Q: A lone histidine sits among arginines and hydrophobic residues at this site on bacterial uL22, a protein of the large ribosomal subunit.

The target is: MAETFTVRAYIKGIDLTPRKVSVVAALVRGRSVADALVILEHTPRRSATPVRKAIASAAANATNNHGLDAKSLQITTLSVTAGPRLKRFKPHMRGMALPFQKKTSHILVEVSGVEKAKKKPATKKAEAAKPAKKEEEK

The starting minibinder is: GEEIKELIKRFERIVEAIAKKLEEVGDDEEGEEIMDKFEKKFSKFNKDGGDPLSKKSLKRMIRFLEEIAEKFDIDIEED

Modelled complex:
């Protein structure tokens, strides 16, 4: 059984409501990292940027620090939680100014994948190994 | 193609409109219903896999997004 490793990124204090961030998260939850990043490129930038950065950070850590195969990375967790609220007010109607709390968000993303296969060392019996056969690609 | 570019623009506009509506309504019952429908449907889209930006996938997602916008009276900007 190939071992999978999970790598996380946690982004706090995002100046967007959890609902806005959750919409973006739902678009990509459960997708591969590659597909998620493509989708997020075509999602409204303000809402997509923190989600995209979180996924990209976890993926970069996975490939650079854990040697995971980038093509194998899947989003196993994409969680949006409420962060601190900031007091504000908004004009709604002429003559009314209503109290308003600006919501912030936290994002936890976990990506899972398998280690890149390292080339097995050839047996050291013969250095005149046959040329490698052409790889099959699909 | 150019049809795919138009579909992508439509997808972006509707997603932005829904996100703005959710910001306006906050945590109320309407917002919960929108999020629940959105999450359930996209869970199914994402499980199916395939190219997320193919014409077929974009049309399916856009059809659903338009249903949400109509049901919850969400205006979609055109440009």
């Amino acid at each position: 059984m190939a071992e999978t490793f999970t790598v996380r990124a946690y982004i706090k204090g995002i100046d967007l409501t959890p609902r806005k961030v959750s919409v973006v998260a739902a678009l990509v939850r459960g997708r591969s990292v590659a597909d998620a990043l493509v989708i997020l490129e075509h999602t409204p930038r303000r809402s997509a940027t923190p989600v995209r950065k979180a996924i990209a950070s976890a993926a970069a850590n996975a490939t650079n620090n854990h040697g995971l195969d980038a093509k194998s990375l899947q989003i196993t967790t994409l969680s949006v939680t409420a962060g601190p609220r900031l007091k504000r007010f908004k004009p709604h109607m002429r003559g009314m100014a209503l109290p308003f709390q600006k919501k912030t968000s936290h994002i936890l993303v976990e990506v899972s994948g398998v280690e890149k296969a390292k080339k097995k060392p050839a047996t050291k019996k013969a250095e005149a190994a046959k040329p490698a056969k052409k790889e099959e690609e699909k | 193609g150019e049809e795919i570019k138009e579909l992508i623009k439509r997808f972006e506009r509707i997603v932005e409109a829904i996100a703005k509506k959710l910001e306006e309504v906050g945590d109320d019952e309407e917002g919960e219903e929108i999020m629940d429908k959105f999450e359930k449907k996209f869970s199914k889209f994402n499980k199916d896999g395939g190219d997320p930006l193919s014409k077929k996938s974009l049309k399916r997602m856009i059809r659903f997004l338009e249903e949400i916008a109509e049901k919850f009276d969400i205006d979609i900007e055109e440009d």

How do they meet?

A: Every structure and binding outcome here is computed, not measured. The binder's first two helices and nearby loops lie against a mostly helical target surface, with Arg19 at one end, Val23 and Leu27 in the middle, and Arg31 and His42 farther along.

Q: Take the binder swaps Val15 to Ile, Gly31 to Ala and Pro52 to Arg: better binder, worse binder, or equivalent?

A: A far worse binder, by prediction. Val15 originally rests on target Pro44, Gly31 grazes target Arg19, and the loop's Pro52 lies against target Asp35 and Ile39. The variant has no reliable placement, and no single swap can be blamed.

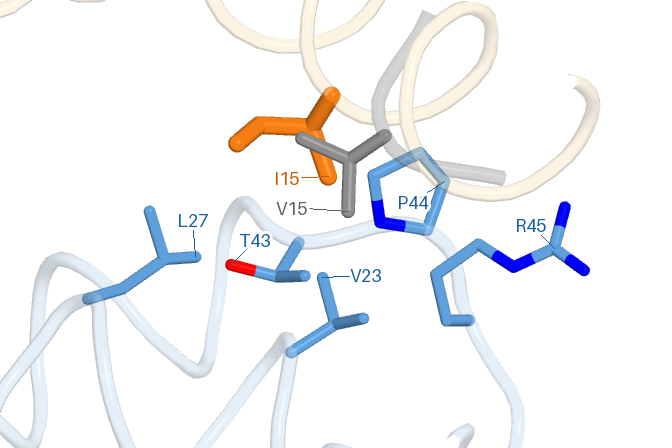
Val15 to Ile near target Leu27 and Pro44, with the old side chain gray, the new one orange and target residues blue. Each close-up shows one of several predicted models, with close polar atoms joined by dashes; the description keeps to bonds found in a majority of the models.

Q: Up, down, or flat: binding after Glu32 to Asp and Asn46 to Ala?

A: Down, in the model. Asp32 keeps the salt bridge to target Arg19. Asn46, also in helix 2, hydrogen-bonds to target Arg31 and the backbone of target Ala26, Leu27 and Arg29, which alanine's methyl cannot do. That loss probably outweighs a new salt bridge from binder Glu39 to target Arg29.

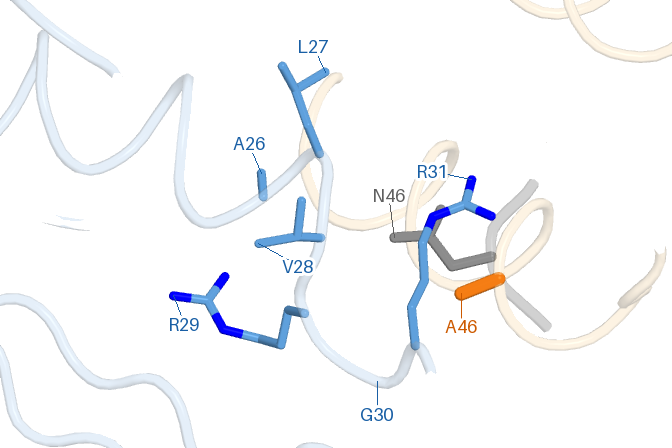
Asn46 to Ala beside target Ala26 through Arg31.

Q: How does the variant with Glu12 to Asp, Gly31 to Asn and Phe42 to Gly fare against the current lead?

A: It is predicted to fare far worse, with no dependable complex. In the lead, Glu12 touches target His42 and Phe42 covers target Leu27. Glycine removes that cover and may loosen helix 2, though the other swaps could contribute.

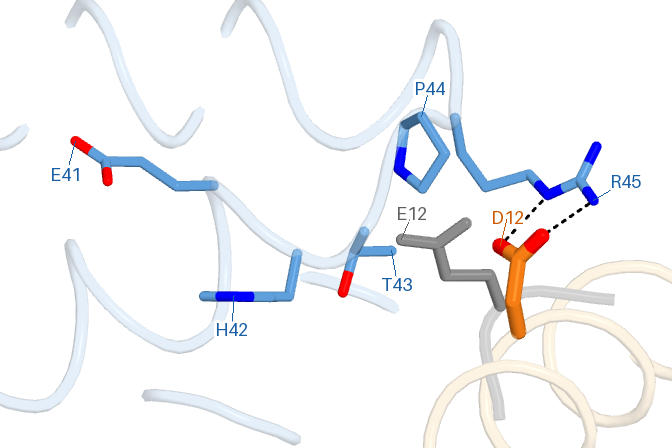
Glu12 to Asp near target His42 and Pro44.

Q: Glu12 to Arg alone: good idea or bad idea for binding?

A: Neither, really; predicted binding holds steady. This helix 1 side chain still lies on target His42 and now reaches Pro44 too. Tolerating a charge reversal suggests that the contact depends little on charge. The starting design remains the current lead.

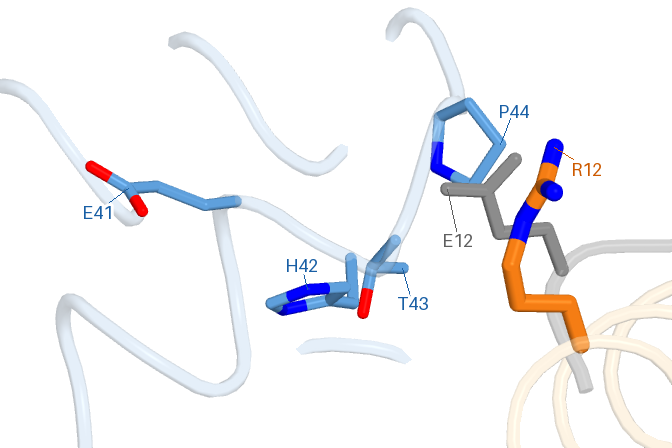
Glu12 to Arg beside target His42 and Pro44.

Q: Evaluate Glu16 to His, Phe42 to Tyr and Phe45 to Tyr: better, worse, or equivalent?

A: Far worse in the prediction, which cannot place it reliably. Beforehand, Glu16 meets target Pro44, Phe42 meets target Leu27, and Phe45 skims target Arg31. The added hydroxyls may suit hydrophobic surroundings poorly, but their effect is not isolated.

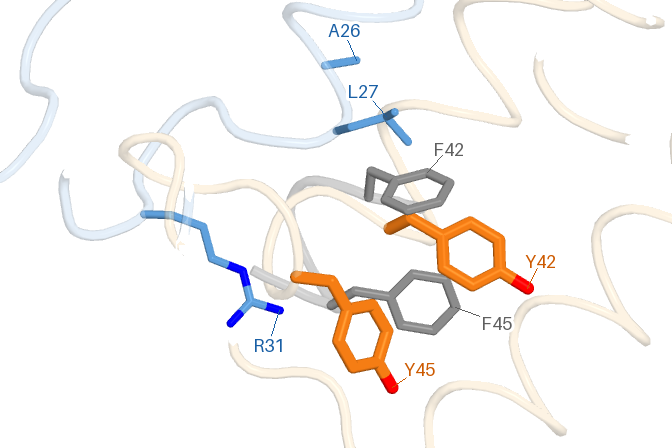
Phe42 to Tyr and Phe45 to Tyr, overlaid on the earlier pose near target Leu27 and Arg31.

Q: Is binding up, down, or flat after Gly31 to Ala, Asn46 to Arg and Leu53 to Met?

A: Predicted to be sharply down, with no trustworthy pose. Arginine is probably too long to reproduce Asn46's bonds to the target backbone. Replacing Leu53 could also disturb the loop's fit against target Val38 and His42.

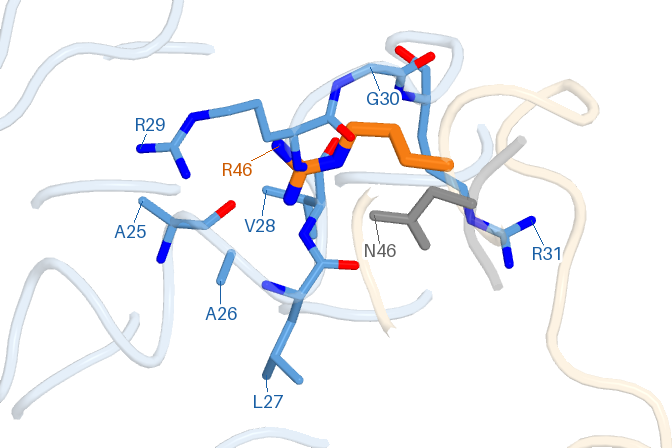
Asn46 to Arg, overlaid on the earlier pose beside target Ala26 through Arg31.

Q: How does Asp27 to Tyr with Glu32 to Lys fare?

A: It fares worse in the model. Both acids form salt bridges with target Arg19, and the loop's Asp27 also pairs with target Lys103. Tyr27 merely leans on that arginine, while Lys32 hardly reaches it. This positive patch seems to prefer acidic partners.

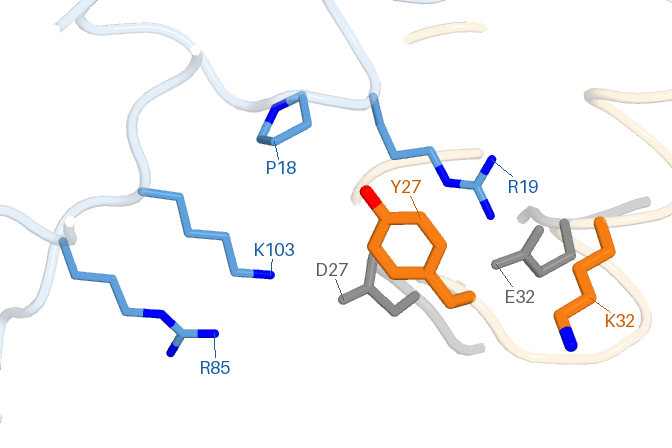
Asp27 to Tyr and Glu32 to Lys near target Arg19 and Lys103.

Q: Phe11 to Ala plus Phe45 to Ala: good idea or bad?

A: Bad idea; predicted binding drops steeply, and no convincing pose remains. The lead's Phe11 sits on target Leu27, while Phe45 only brushes target Arg31. Removing both rings may hollow out the binder's own packing as well as the interface.

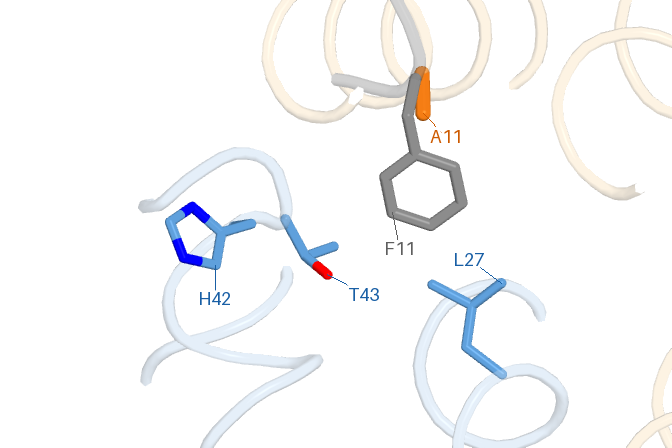
Phe11 to Ala, overlaid on the earlier pose near target Leu27 and His42.

Q: Glu39 to Arg with Asn46 to Leu: better binder, worse, or equivalent?

A: A far worse binder is expected, with no credible placement. Leucine is about asparagine's size but lacks its hydrogen-bonding amide. Glu39 lies at the edge of target Arg29, so an arginine there might add repulsion.

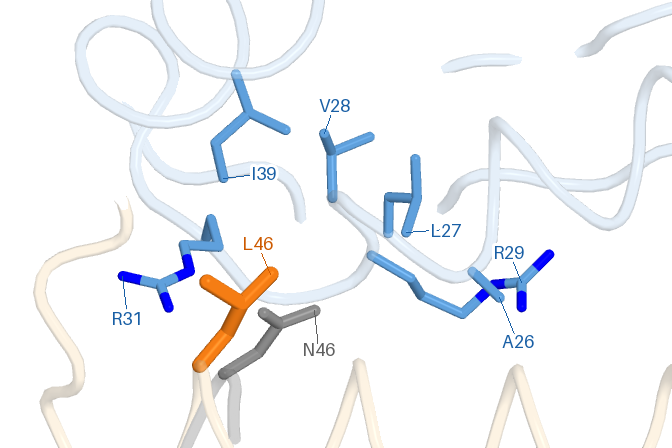
Asn46 to Leu, overlaid on the earlier pose near target Leu27, Arg29 and Arg31.

Q: Up, down, or flat after Ile8 to Phe and Phe42 to Met?

A: Up, by prediction, making this the current lead. Phe8 keeps isoleucine's contact with target His42, and flexible Met42 touches target Ala26 as well as Leu27. Binder Phe11 gains target Ile39 and His42, and binder Glu12 gains target Pro44, though binder Phe38 leaves target Leu27. The repacking may explain the gain, but neither swap earns sole credit.

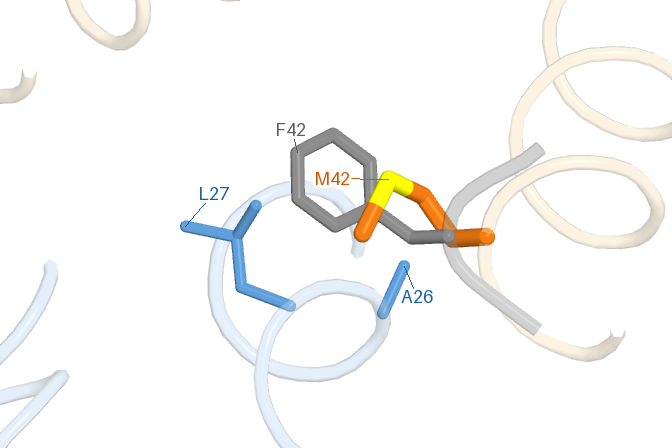
Phe42 to Met beside target Ala26 and Leu27.

Q: How does Phe11 to His compare with that lead?

A: It fares better in the model and is carried forward. Phenylalanine lies against target Ile39 and His42, whereas histidine hydrogen-bonds to the backbone of target His42. Binder Glu12 also picks up target Thr43. A ring with a polar nitrogen apparently suits this helix 1 position.

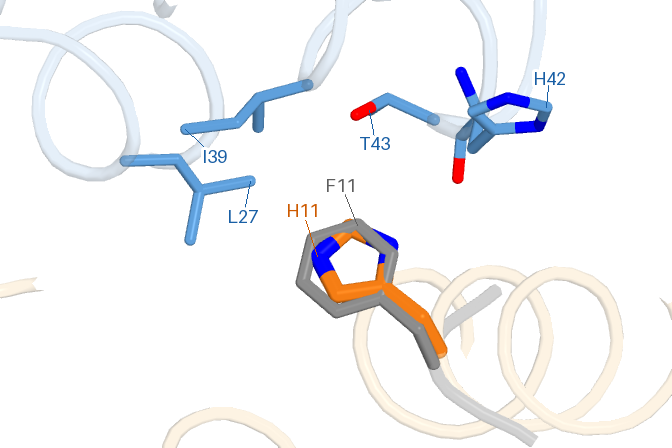
Phe11 to His near target Ile39, His42 and Thr43.

Q: Glu16 to Trp, Asn46 to Asp and Gly49 to Glu: good idea or bad?

A: Bad idea; expected binding falls a long way, and the pose is uncertain. Aspartate's side chain cannot donate hydrogen bonds to backbone carbonyls as asparagine's can. A bulky Trp16 by target Pro44, or losing the loop glycine near target Arg31, might also hurt.

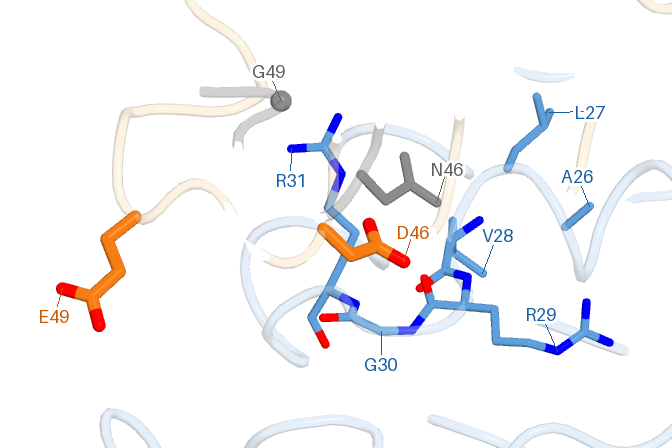
Asn46 to Asp and Gly49 to Glu, overlaid on the earlier pose beside target Ala26 through Arg31.

Q: Evaluate Asp28 to Glu: better, worse, or equivalent?

A: Equivalent, as computed, so it is not kept. Asp28, in helix 2, has no steady target contact in this lead, while Glu28 bonds through its backbone to target Arg19. That gain may be offset as binder Asp27 loses its bridge to that arginine and binder Leu22 leaves target Arg19 and Val23.

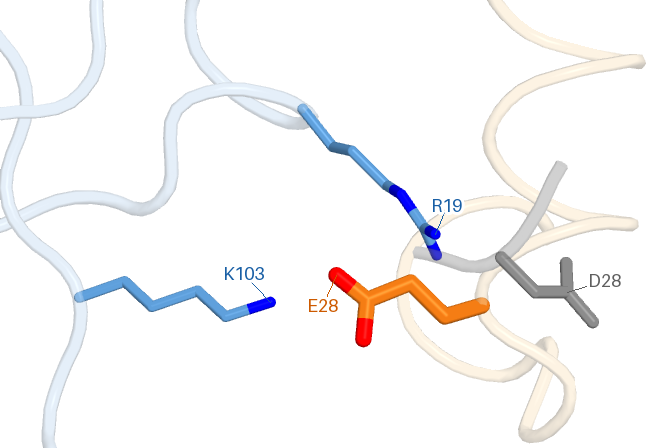
Asp28 to Glu near target Arg19 and Lys103.

Q: Up, down, or flat with Phe8 to His and Asn46 to Asp?

A: Far down in the prediction, with no settled pose. His8 puts a more polar ring by target His42, and Asp46 again removes the amide that grips the target backbone. The latter is the recurring suspect, though either could matter.

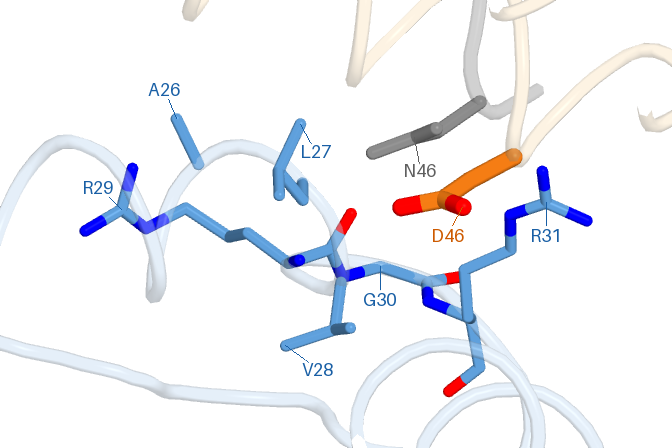
Asn46 to Asp, overlaid on the earlier pose beside target Ala26 through Arg31.

Q: How do Glu12 to Arg, Ala19 to Glu and Gly31 to Ala fare together?

A: They are predicted to fare better, and all enter the current lead. Arg12 keeps target Pro44 but leaves Thr43. Glu19 retains alanine's contact with target Val23 and reaches far enough to hydrogen-bond with target Ser47. Ala31 rests on target Arg19, which glycine only grazes. Binder His11 shifts its hydrogen bond to target Thr43, and binder Ile18 gains target Val23. Since Arg12 alone is neutral in the starting design, the other swaps are likelier contributors.

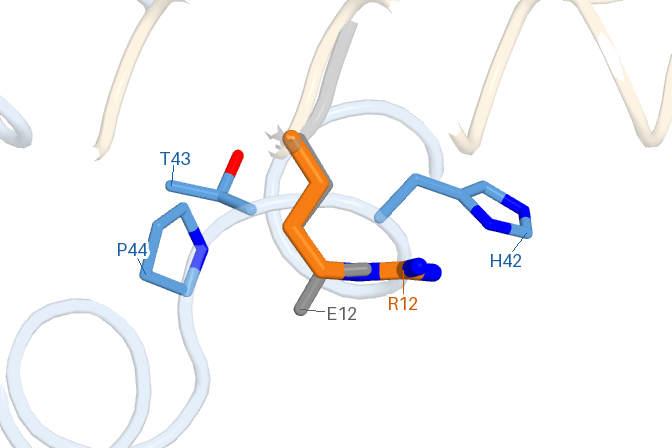
Glu12 to Arg near target His42, Thr43 and Pro44.

Q: Phe38 to Tyr: good idea or bad?

A: Bad idea; modelled binding drops. This helix 2 ring still covers target Val23 and Ala26, and adds a hydrogen bond to that valine's backbone. However, binder His11 loses its contacts with target His42 and Thr43. Accommodating the hydroxyl may cost more elsewhere than the new bond returns.

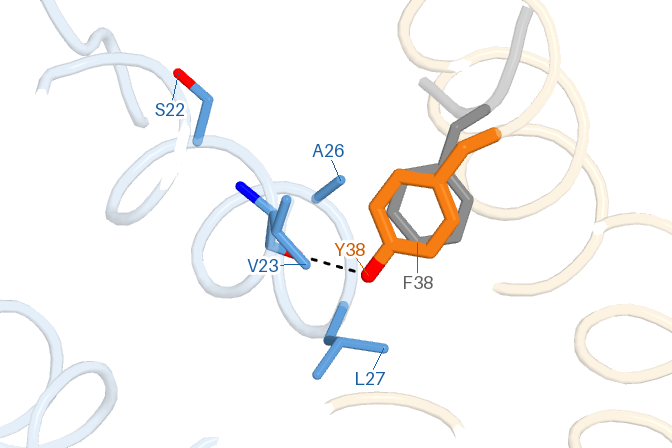
Phe38 to Tyr beside target Val23 and Ala26.

Q: Leu22 to Met with Phe38 to Ile: better, worse, or equivalent?

A: Far worse, by prediction, with no reliable docking. Leu22 lies against target Arg19 in the lead. Shorter, branched isoleucine probably cannot replace the ring over target Val23 and Ala26, although Met22 may share the blame.

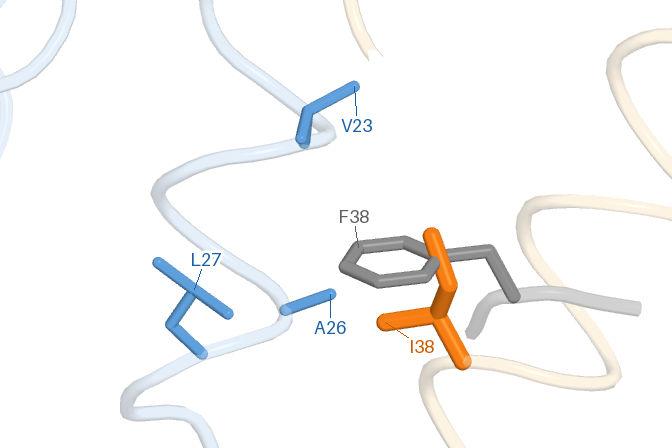
Phe38 to Ile near target Val23, Ala26 and Leu27.

Q: Up, down, or flat after Asp51 to Gly and Leu65 to Ile?

A: Down, as computed. Gly51 removes a like charge near target Asp35 and makes a backbone bond to target Arg31, while binder Gly50 loses its own. Position 65, in helix 3, only skims target Leu27 either way. These local contacts do not explain the decline, though binder Ile18 and Glu19 both lose target Val23.

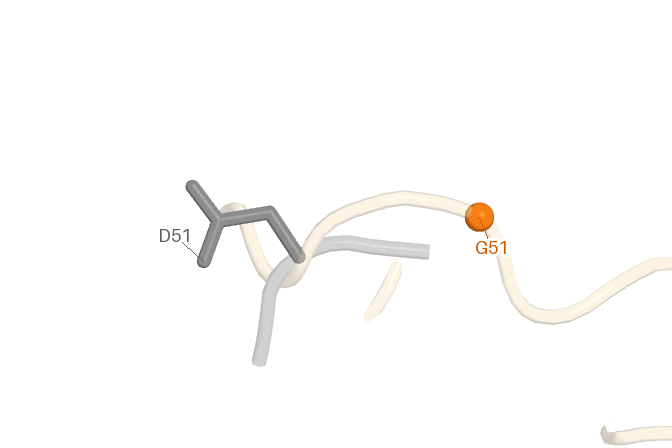
Asp51 to Gly, with the old binder overlaid on the new pose and no target residue near enough to draw.

Q: How does Phe38 to Ala fare against the current lead?

A: It fares far worse in the model, which finds no convincing complex. A methyl group presumably leaves a gap where the ring covers target Val23 and Ala26. Here the loss belongs to this swap alone.

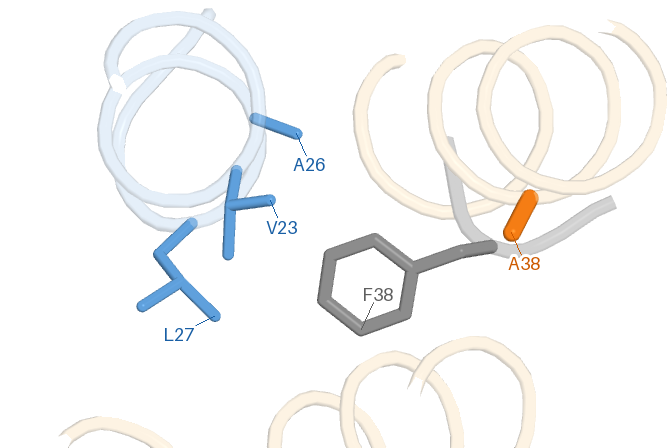
Phe38 to Ala near target Val23, Ala26 and Leu27.

Q: Which design comes out best overall?

A: The one carrying Phe8, His11, Arg12, Glu19, Ala31 and Met42, which is predicted to bind far better than the start.

Its sequence is: GEEIKELFKRHRRIVEAIEKKLEEVGDDEEAEEIMDKFEKKMSKFNKDGGDPLSKKSLKRMIRFLEEIAEKFDIDIEED

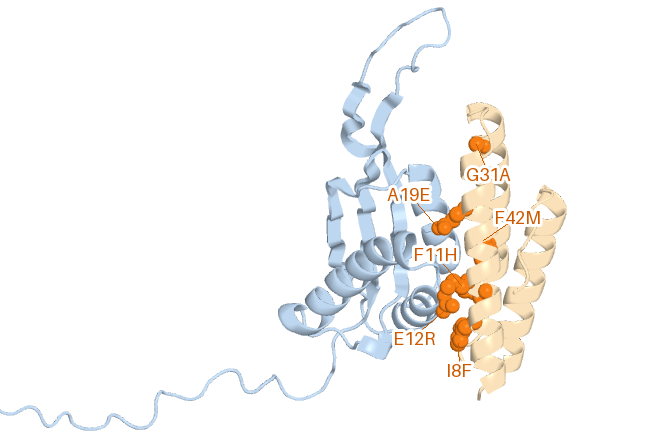
The final complex, with the target pale blue, the binder pale orange and side chains that differ from the start as orange spheres.

Q: What does this target want from a binder?

A: The predictions favor a hydrophobic center over target Val23, Ala26 and Leu27, built around binder Phe38 with Val15, Ile18, Met35 and Met42. Beside it, they favor Asn46, whose amide bonds to the target backbone. Every variant replacing it does worse, although each carries other swaps too.

Near target His42 and Thr43, they favor a hydrogen-bonding ring at binder position 11, accompanied by Phe8, while position 12 accepts either Glu or Arg. Binder Glu19 supplies a partner for target Ser47. Target Arg19 appears to want nearby acids, with binder Asp28 forming the salt bridge in the best design and Leu22 and Ala31 alongside.

They argue against shrinking Phe38 or adding a hydroxyl to it, giving up the amide at 46, or stripping the acids facing target Arg19. An added hydrogen bond or a removed repulsion seems to help only if the rest of the interface stays in place.